# Designing a minibinder for a spider phosphoinositide phospholipase C

The target was a phosphoinositide phospholipase C from the spider superfamily Araneoidea, and the sequence used may cover just one domain.

Target sequence: MTENEQIYRKLEKGFDLLKIYLKRKPERCTFCIKLETRQILFLKHVAGRSILESAVDLREIKEVRMGKNSKAFERWPDETRKYQNNECFHILYGNSFTLKSVSCVEEEIQFLLIIAFLFANYCYSYVVDKN

Starting minibinder, 86 residues: GSYYKLEIKYKSGEKVTLPIGKDFLKRKILKIKYLDKNTVEITTYDPDDDDEQVNTFKITGPDTLTVTQYVDDPNYPWEVDLKRIK

Predicted starting complex, target first:
Amino acid sequence: MTENEQIYRKLEKGFDLLKIYLKRKPERCTFCIKLETRQILFLKHVAGRSILESAVDLREIKEVRMGKNSKAFERWPDETRKYQNNECFHILYGNSFTLKSVSCVEEEIQFLLIIAFLFANYCYSYVVDKN
Amino acid sequence: GSYYKLEIKYKSGEKVTLPIGKDFLKRKILKIKYLDKNTVEITTYDPDDDDEQVNTFKITGPDTLTVTQYVDDPNYPWEVDLKRIK
């Protein structure tokens, strides 16, 4: 089994992470990758069911930034100040000049597998938060 | 899906046409500023996501355009260079 296959299997199983919204209270989600549709999926678990909360097209990812320097993190300082910068990231994505972002906390620092997967399979850039 | 066009008219008299999709069409234009004869700044807002974005559209050559966007960090914009398709 290649390193890329091992990475994909971990990403396909997914991770629990905290999704940091602009207008809603931060919520736990399962983050996973589905290659068949070329998506990152955010899944919520409600009453024993998994419900698709949102998706990001892998080919639309422009940049992954580490740290808490995002509008979403700034909106929820009391809820997020306990997390270290290396536990936090946000993804910039979009299909034109109008980008969106999604901000996340992942305490096991397994999101680095996301970066490795994107670098190996898709062109993207990576920026470390200086703060 | 349907494709629509955004036409930007500059003080220089130049016009640029950009393809836009449904995600841009739902946004409200809050402000348009003409920073110089070749640069337009557009502020838009998506009420569903409470998401305000500022883009600059700078003509950098006869067939080139630079678009700058401040998505999250006001001190670290995202920037892309576009070329006219012929």

The site centred on the target's loop from Ser96 to Leu99 and neighbouring strands carrying Lys62, Arg65, Leu92 and Lys100. Around these lay a loop with Leu22 and Lys23 and the stretch from Asn69 to Arg75. Every structure and binding outcome described here was computed, not measured. All changes were made in the binder, each time on the running best.

## p.Asp50Gly/p.Tyr76Gly

Binder Asp50 rested against target Lys23, while Tyr76, in a loop, hydrogen-bonded to target Glu63 and Arg65 and lay against Val127. Replacing both with glycine was predicted to diminish binding, and no reliable bound arrangement emerged. Glycine removes side-chain contacts and loosens the backbone, and either effect may have mattered.

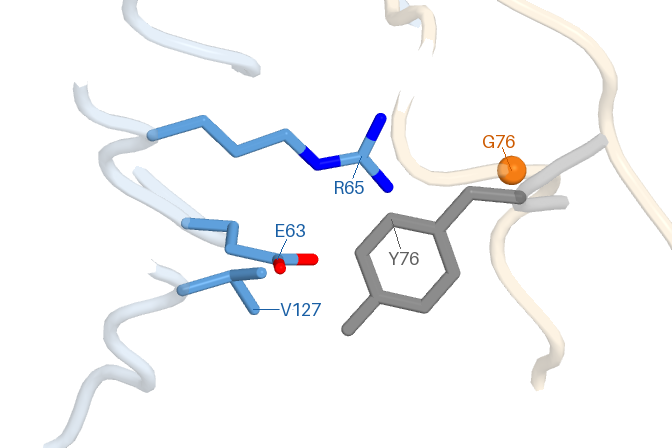
p.Tyr76Gly laid onto the earlier design's pose near target Glu63, Arg65 and Val127, with the old side chain gray, the new residue orange and target residues blue. Each close-up shows one of several predicted models, with close polar atoms joined by dashes; the text counts only contacts that most of the models share.

## p.Leu6Phe/p.Val71Ile/p.Asp72Glu

Binder Leu6 grazed target Phe97, Val71 packed against target Leu92 and Leu99, and Asp72 hydrogen-bonded to target Ser101 and the Lys71 backbone. Computed binding went down. The binder could not be placed with confidence, so the cause was unclear, though each replacement was larger and might have crowded the interface.

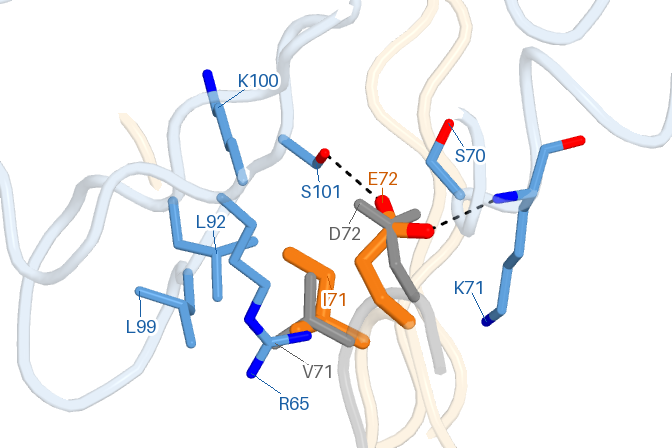
p.Asp72Glu and p.Val71Ile with target Ser70, Lys71, Leu92, Leu99 and Ser101.

## p.Lys11Pro/p.Gln69Met/p.Tyr76Gln/p.Trp78Ile

Binder Lys11 had no steady target contact, Gln69 lay on target Thr98 and Leu99, Tyr76 on Arg65, and Trp78 on Lys62 and Leu99. Together the changes were predicted to boost binding, and this design became the running best.

The binder shifted on the target. Its Met69 packed against target Phe97 and Leu99, and its Ile78 against Leu92 and Leu99, while Gln76 kept the backbone hydrogen bond to Arg65 and Pro11 stayed clear. Flexible methionine and compact isoleucine probably fitted this hydrophobic patch better than a polar amide and a bulky ring.

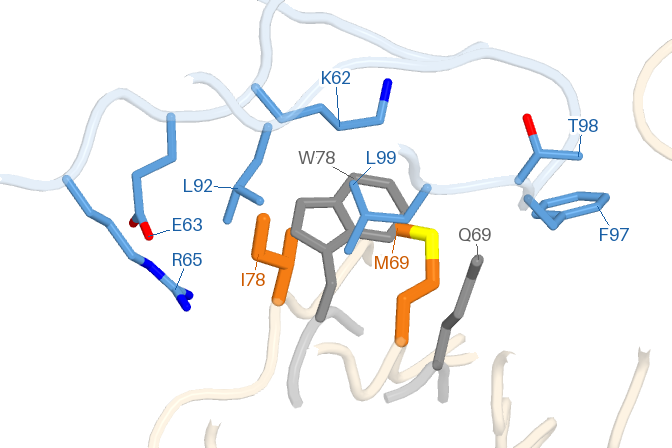
p.Trp78Ile and p.Gln69Met with target Lys62, Leu92, Phe97 and Leu99.

## p.Met69Gln/p.Ile78Trp

These changes restored the original residues where binder Met69 and Ile78 covered target Leu92, Phe97 and Leu99. Computed binding fell, and the placement became uncertain. This suggested that the Met69 and Ile78 pair mattered, without separating their contributions.

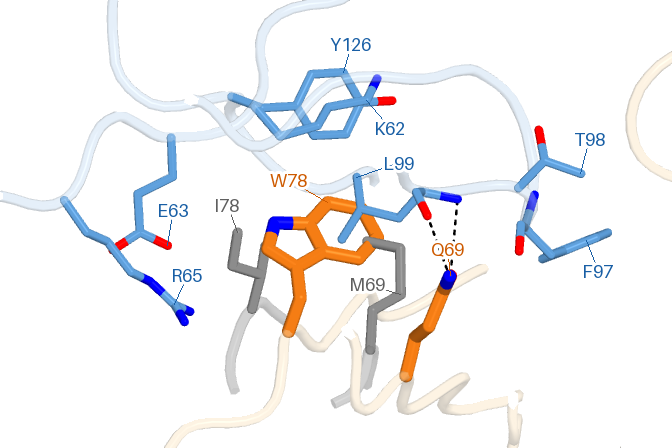
p.Ile78Trp and p.Met69Gln with target Lys62, Phe97, Thr98 and Leu99.

## p.Arg27Lys/p.Met69Phe/p.Asp73Ile/p.Lys83Glu

Binder Arg27 brushed target Thr98, Met69 packed against Phe97 and Leu99, Asp73 hydrogen-bonded to target Asn69, and Lys83 had no steady partner. The set was predicted to diminish binding sharply, leaving no dependable model of the complex. A rigid ring may have fitted poorly in methionine's place, and isoleucine could not make aspartate's side-chain hydrogen bond.

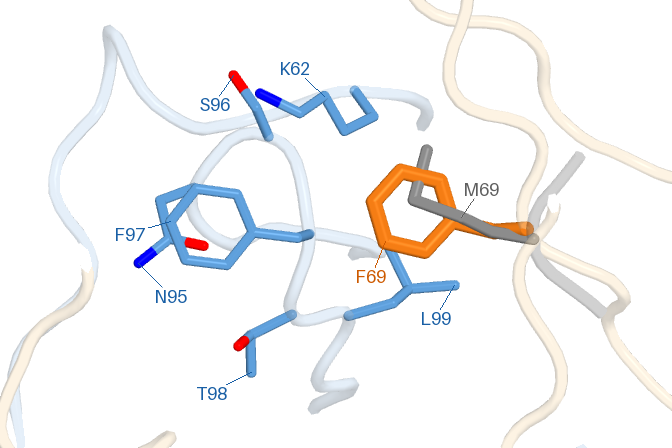
p.Met69Phe with target Phe97, Thr98 and Leu99.

## p.Asp72Tyr/p.Gln76Asp

In the binder's loop, Asp72 touched target Ser70 and bonded to the Lys71 backbone, while Gln76 met target Arg65. Computed binding went up, and both changes entered the running best. Tyr72 spread over target Asn69, Ser70, Lys71 and Glu74, and Asp76 added a salt bridge to Arg65. The ring's broad surface, the charge pairing or both could explain the gain.

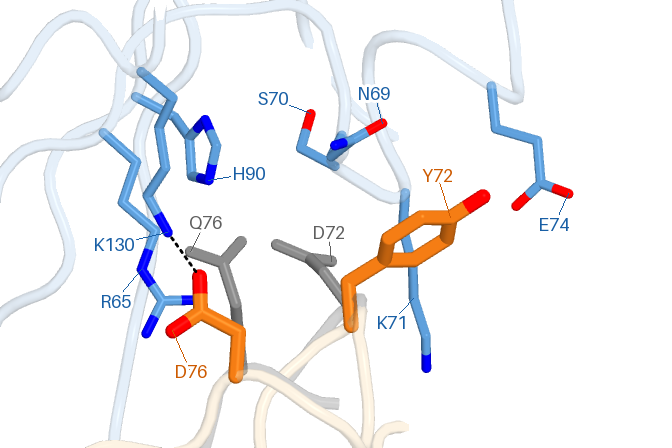
p.Asp72Tyr and p.Gln76Asp with target Arg65, Asn69, Ser70, Lys71 and Glu74.

## p.Asp51Gln/p.Val71Leu

Binder Asp51 only skimmed target Lys71 and Leu99, and Val71 rested on target Leu92. The pair was predicted to boost binding and was carried forward. Gln51 now packed against target Leu22, and Leu71 against Leu99, Lys100 and Ser101. Both side chains were longer, and probably filled space their predecessors had left open.

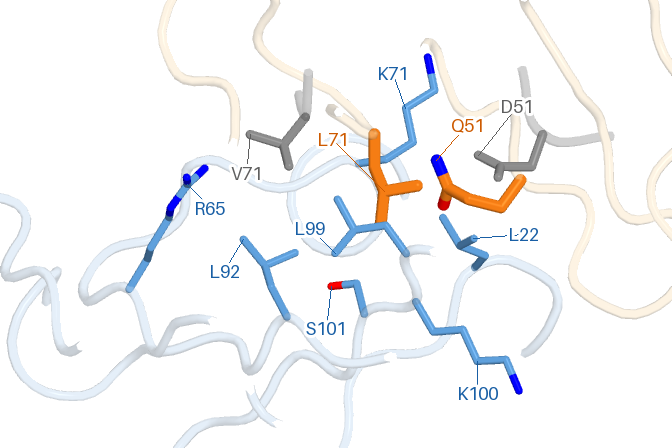
p.Val71Leu and p.Asp51Gln with target Leu22, Leu92, Leu99, Lys100 and Ser101.

## p.Leu18His/p.Ile32Val/p.Asp76Gln

Binder Leu18 lay against target Phe97, Ile32 had no steady target contact, and Asp76 paired with target Arg65. With these changes, computed binding went down. His18 still reached Phe97, but Gln76 lost the salt bridge and binder Tyr72 left target Glu74. A polar histidine may have suited the phenyl ring less well, though the lost charge pair could also have contributed.

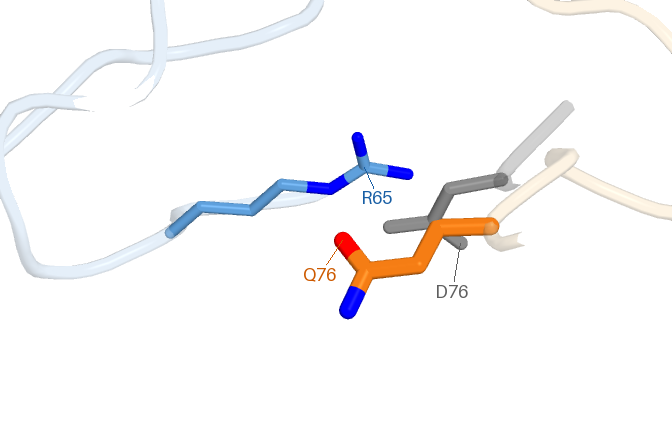
p.Asp76Gln with target Arg65.

## p.Phe24Val/p.Arg27Leu/p.Asp76Met

Binder Phe24, in the helix, packed against target Phe97 and made a backbone hydrogen bond to Thr98. Arg27 had no steady contact, and Asp76 formed the salt bridge to target Arg65. Computed binding dropped steeply. Val24 no longer reached Phe97, Leu27 settled on Thr98, and Met76 kept only the backbone bond and packing at Arg65. Binder Asp23 also lost target Asn95 and Thr98, suggesting that the helix sat less well.

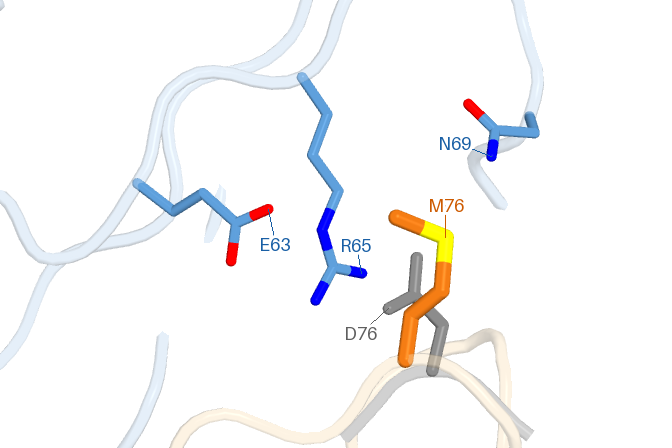
p.Asp76Met with target Glu63, Arg65 and Asn69.

## p.Asp23Val/p.Asn55Val

Binder Asp23 hydrogen-bonded to target Asn95, touched Thr98 and formed a salt bridge with Lys100. Asn55, on a strand, bonded to the backbone of target Phe97. The two valines were predicted to diminish binding greatly, and no trustworthy placement was found. Valine's side chain can make none of those polar links, which was the likely cost.

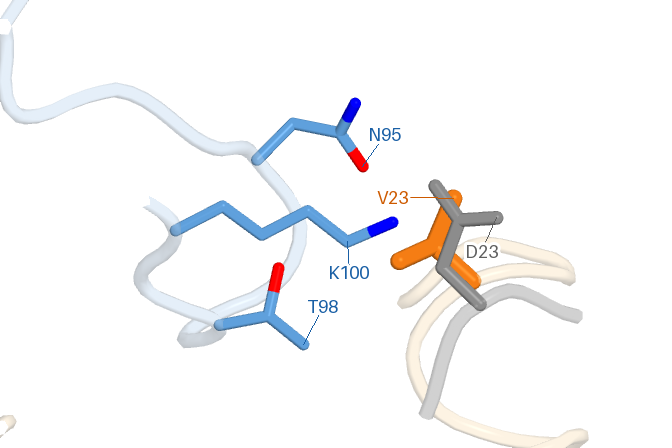
p.Asp23Val with target Asn95, Thr98 and Lys100.

## p.Asp50Lys/p.Asn55Gln/p.Asp73Pro

Binder Asp50 touched target Lys23, Asn55 bonded to the Phe97 backbone, and Asp73 bonded to target Asn69. Computed binding went far down, with the binder's position unresolved. Lysine may have been repelled by target Lys23 and Arg75, glutamine may have overshot the backbone bond, and proline removed a polar side chain while constraining the loop.

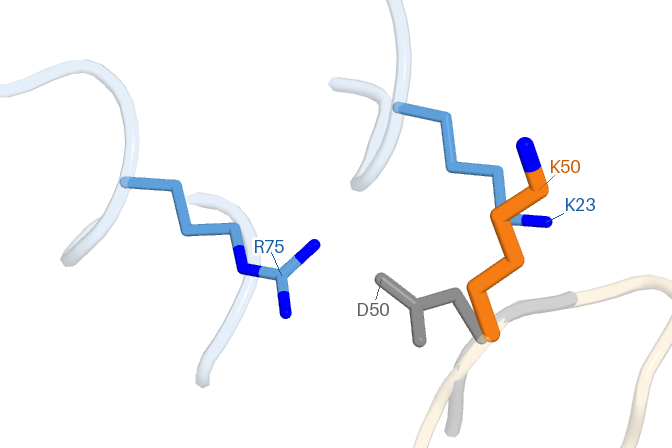
p.Asp50Lys laid onto the earlier design's pose near target Lys23 and Arg75.

## p.Asp76Gln/p.Val80Glu/p.Lys83Glu

Binder Asp76 paired with target Arg65, whereas Val80 and Lys83, on the final strand, had no steady target contacts. This combination was predicted to boost binding and became the running best.

Gln76 kept only its backbone bond, Glu80 formed a salt bridge with target Lys62, and Glu83 remained free. Binder Asp50 gained a backbone bond to target Lys71 and, in this design, paired with Arg75. Added negative charge plausibly suited the basic site. Since p.Asp76Gln had now accompanied both a loss and a gain, the Arg65 salt bridge appeared dispensable.

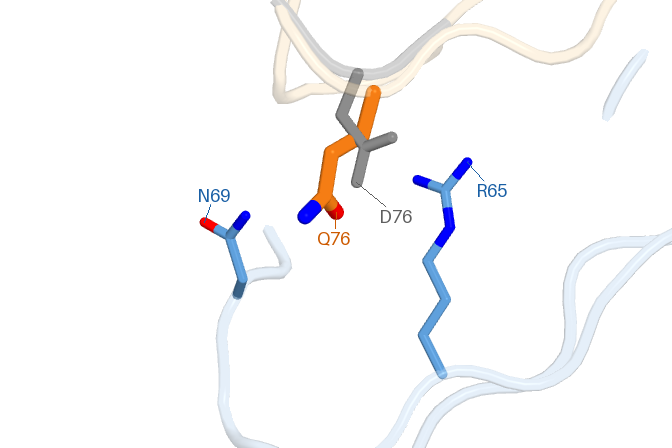
p.Asp76Gln with target Arg65 and Asn69.

## p.Leu71Asn/p.Tyr72Leu

Binder Leu71 packed against target Leu99 and Lys100, and Tyr72 covered the target from Asn69 to Lys71, along with Glu74. A large fall in computed binding followed. Asn71 still touched Leu99 and bonded to its backbone, but Leu72 made only glancing contacts. The new hydrogen bond apparently could not replace the packing of the original pair.

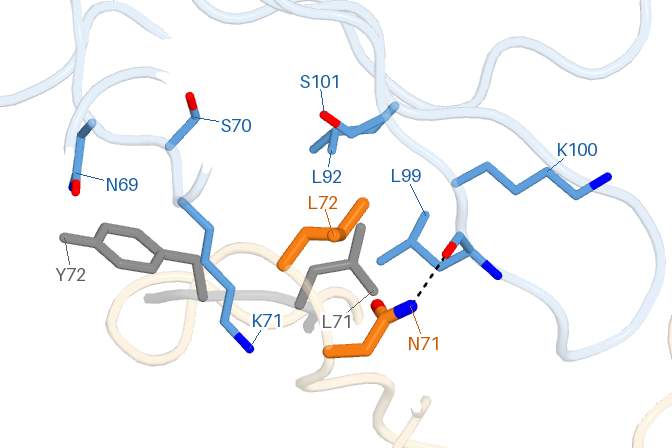
p.Tyr72Leu and p.Leu71Asn with target Asn69, Ser70, Lys71, Leu99 and Lys100.

## p.Leu18Pro/p.Tyr70Phe

Binder Leu18 packed against target Phe97 from a strand, and Tyr70 brushed target Leu99. The changes were predicted to diminish binding. Phe70 behaved like the tyrosine, but Pro18 hardly reached Phe97. Binder Phe24 and Phe57 also left that ring as Pro19 and Ile20 moved onto it. Proline may have distorted the strand and rearranged the pocket.

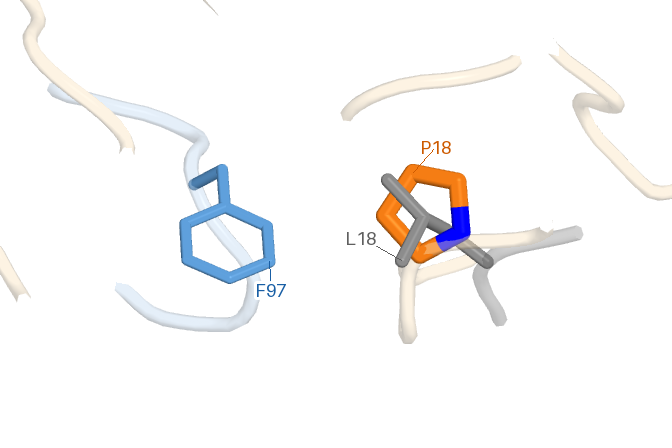
p.Leu18Pro with target Phe97.

## p.Pro47Leu/p.Asp50Glu/p.Val67Met/p.Leu71Ser

Binder Pro47 made a backbone bond to target Lys23, and Asp50 engaged target Lys71 and Arg75. Val67 packed against target Phe97, and Leu71 against Leu99 and Lys100. Computed binding went down markedly.

Leu47 lost its contact, Glu50 merely grazed Lys23, and Met67 stayed on Phe97. Ser71 touched Leu99 and bonded to Arg65 but no longer met Lys100. Less packing at binder position 71 and the lost links at 47 and 50 were all plausible causes.

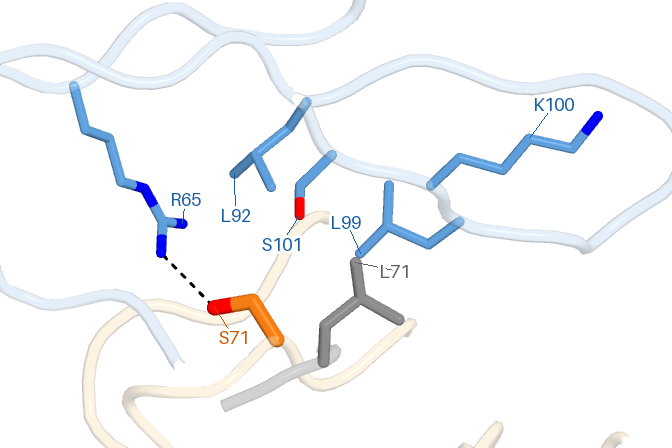
p.Leu71Ser with target Arg65, Leu99 and Lys100.

## p.Pro47Asn/p.Glu80Asp

Binder Pro47 bonded through its backbone to target Lys23, and Glu80 paired with target Lys62. Computed binding was essentially unchanged, and the running best was retained. Asn47 preserved the backbone bond, while the shorter Asp80 lost the salt bridge and only brushed target Lys130. That bridge was therefore probably not essential, although overall charge might still have mattered.

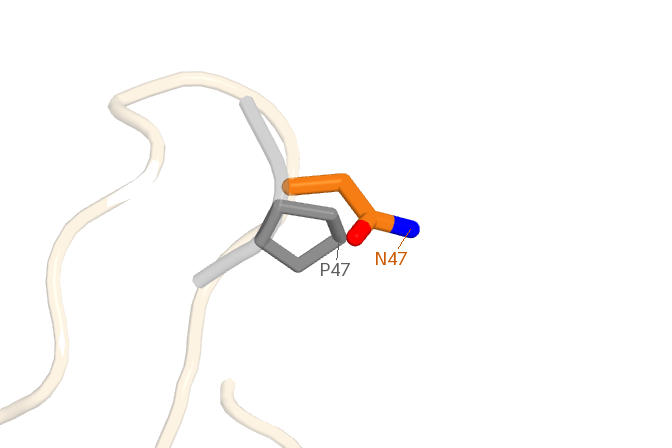
p.Pro47Asn, with no target residue close enough to be drawn.

## p.Asp50Asn/p.Asp73Glu/p.Leu82Ile

Binder Asp50 engaged target Lys71 and Arg75, Asp73 bonded to target Asn69, and Leu82 packed against Phe97. Though chemically conservative, the changes were predicted to diminish binding severely. Ile82 stayed on Phe97, but Asn50 only skimmed Lys23 and Glu73 had no steady contact. Given the earlier glutamate result, position 50 seemed to need both aspartate's charge and its length, and length may also have mattered at 73.

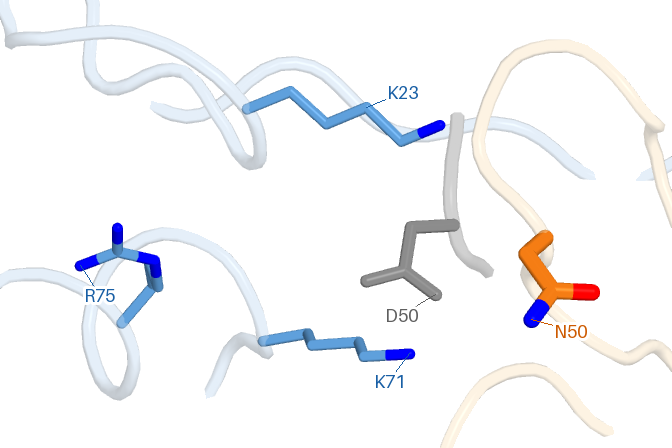
p.Asp50Asn with target Lys23, Lys71 and Arg75.

## p.Asn55Phe/p.Gln76Glu

Binder Asn55 hydrogen-bonded to the backbone of target Phe97, and Gln76 bonded through its own backbone to target Arg65. Computed binding fell a long way. Phe55 packed against Phe97 but lost the hydrogen bond, and binder Phe24 lost its bond to target Thr98. Glu76 gained a salt bridge to Arg65 and a bond to Asn69. With valine and glutamine also accompanying large losses, position 55 likely depended on asparagine's precise fit.

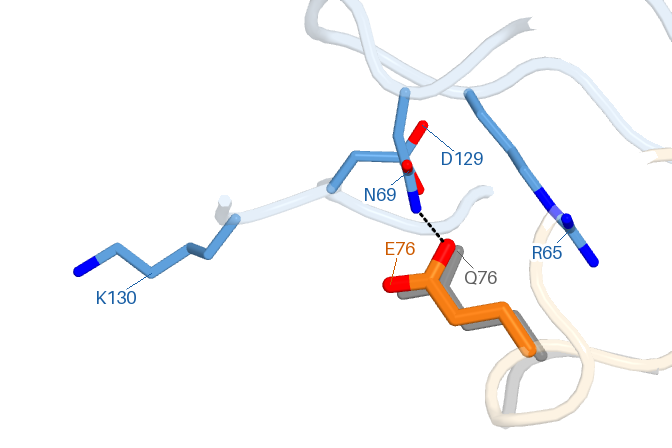
p.Gln76Glu with target Arg65, Asn69, Asp129 and Lys130.

## p.Phe24Ser/p.Asp49Met

Binder Phe24 met target Phe97 and Thr98, while Asp49 lightly touched target Leu22 and Lys23. The pair was predicted to diminish binding strongly. Met49 packed against target Leu22, Lys100 and Ser101, and Ser24 still touched Phe97 but lost the Thr98 bond. Binder Leu18 left Phe97, and Gln51 left Leu22. As with valine, a small residue at position 24 may have let the pocket rearrange.

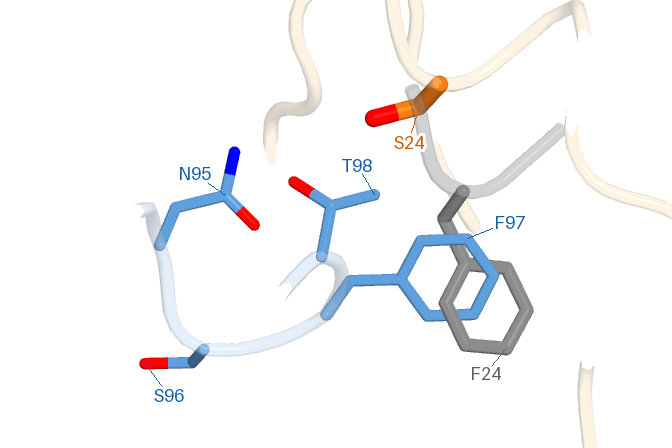
p.Phe24Ser with target Ser96, Phe97 and Thr98.

## The overall best design

The best design was the one produced by p.Asp76Gln/p.Val80Glu/p.Lys83Glu. Relative to the start, it carried p.Lys11Pro/p.Asp51Gln/p.Gln69Met/p.Val71Leu/p.Asp72Tyr/p.Tyr76Gln/p.Trp78Ile/p.Val80Glu/p.Lys83Glu. Its predicted binding was far better, and its interface was modelled with confidence.

Final sequence: GSYYKLEIKYPSGEKVTLPIGKDFLKRKILKIKYLDKNTVEITTYDPDDDQEQVNTFKITGPDTLTVTMYLYDPNQPIEEDLERIK

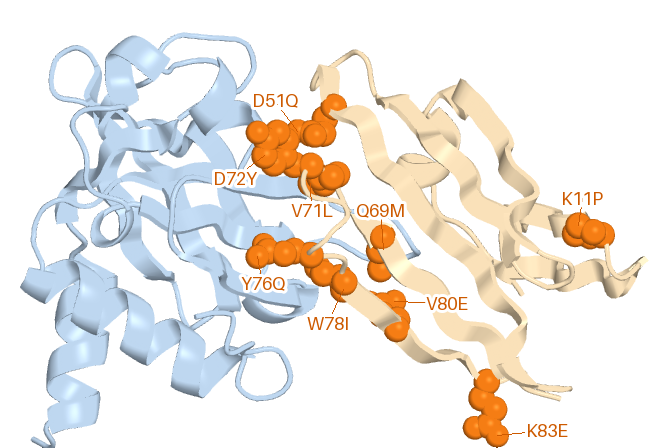
The whole final complex, with the target pale blue, the binder pale orange and side chains that differ from the start as orange spheres.

## What this target wants from a binder

The predictions favored a hydrophobic pocket around target Phe97, built from binder Leu18, Phe24, Phe57, Val67, Met69 and Leu82. Beside it, they favored aliphatic Leu71 and Ile78 against target Leu99, and a broad aromatic Tyr72 over target Asn69 to Glu74. Because changes always came in groups, these preferences remained inferences.

Binder Gln53 and Asn55 supplied amides for the backbone of the target's central loop. Short acidic side chains were favored at binder positions 23, 50 and 73, facing target Lys100, Arg75 and Asn69 respectively. Position 76 kept its backbone bond to target Arg65 with several side chains, and salt bridges to Arg65 or Lys62 appeared optional.

The predictions argued against shrinking binder Phe24, putting histidine or proline at 18, placing large rings at 69 or 78, and making 71 small and polar. They also disfavored replacing Asp50, Asn55 or Asp73, even with close chemical relatives.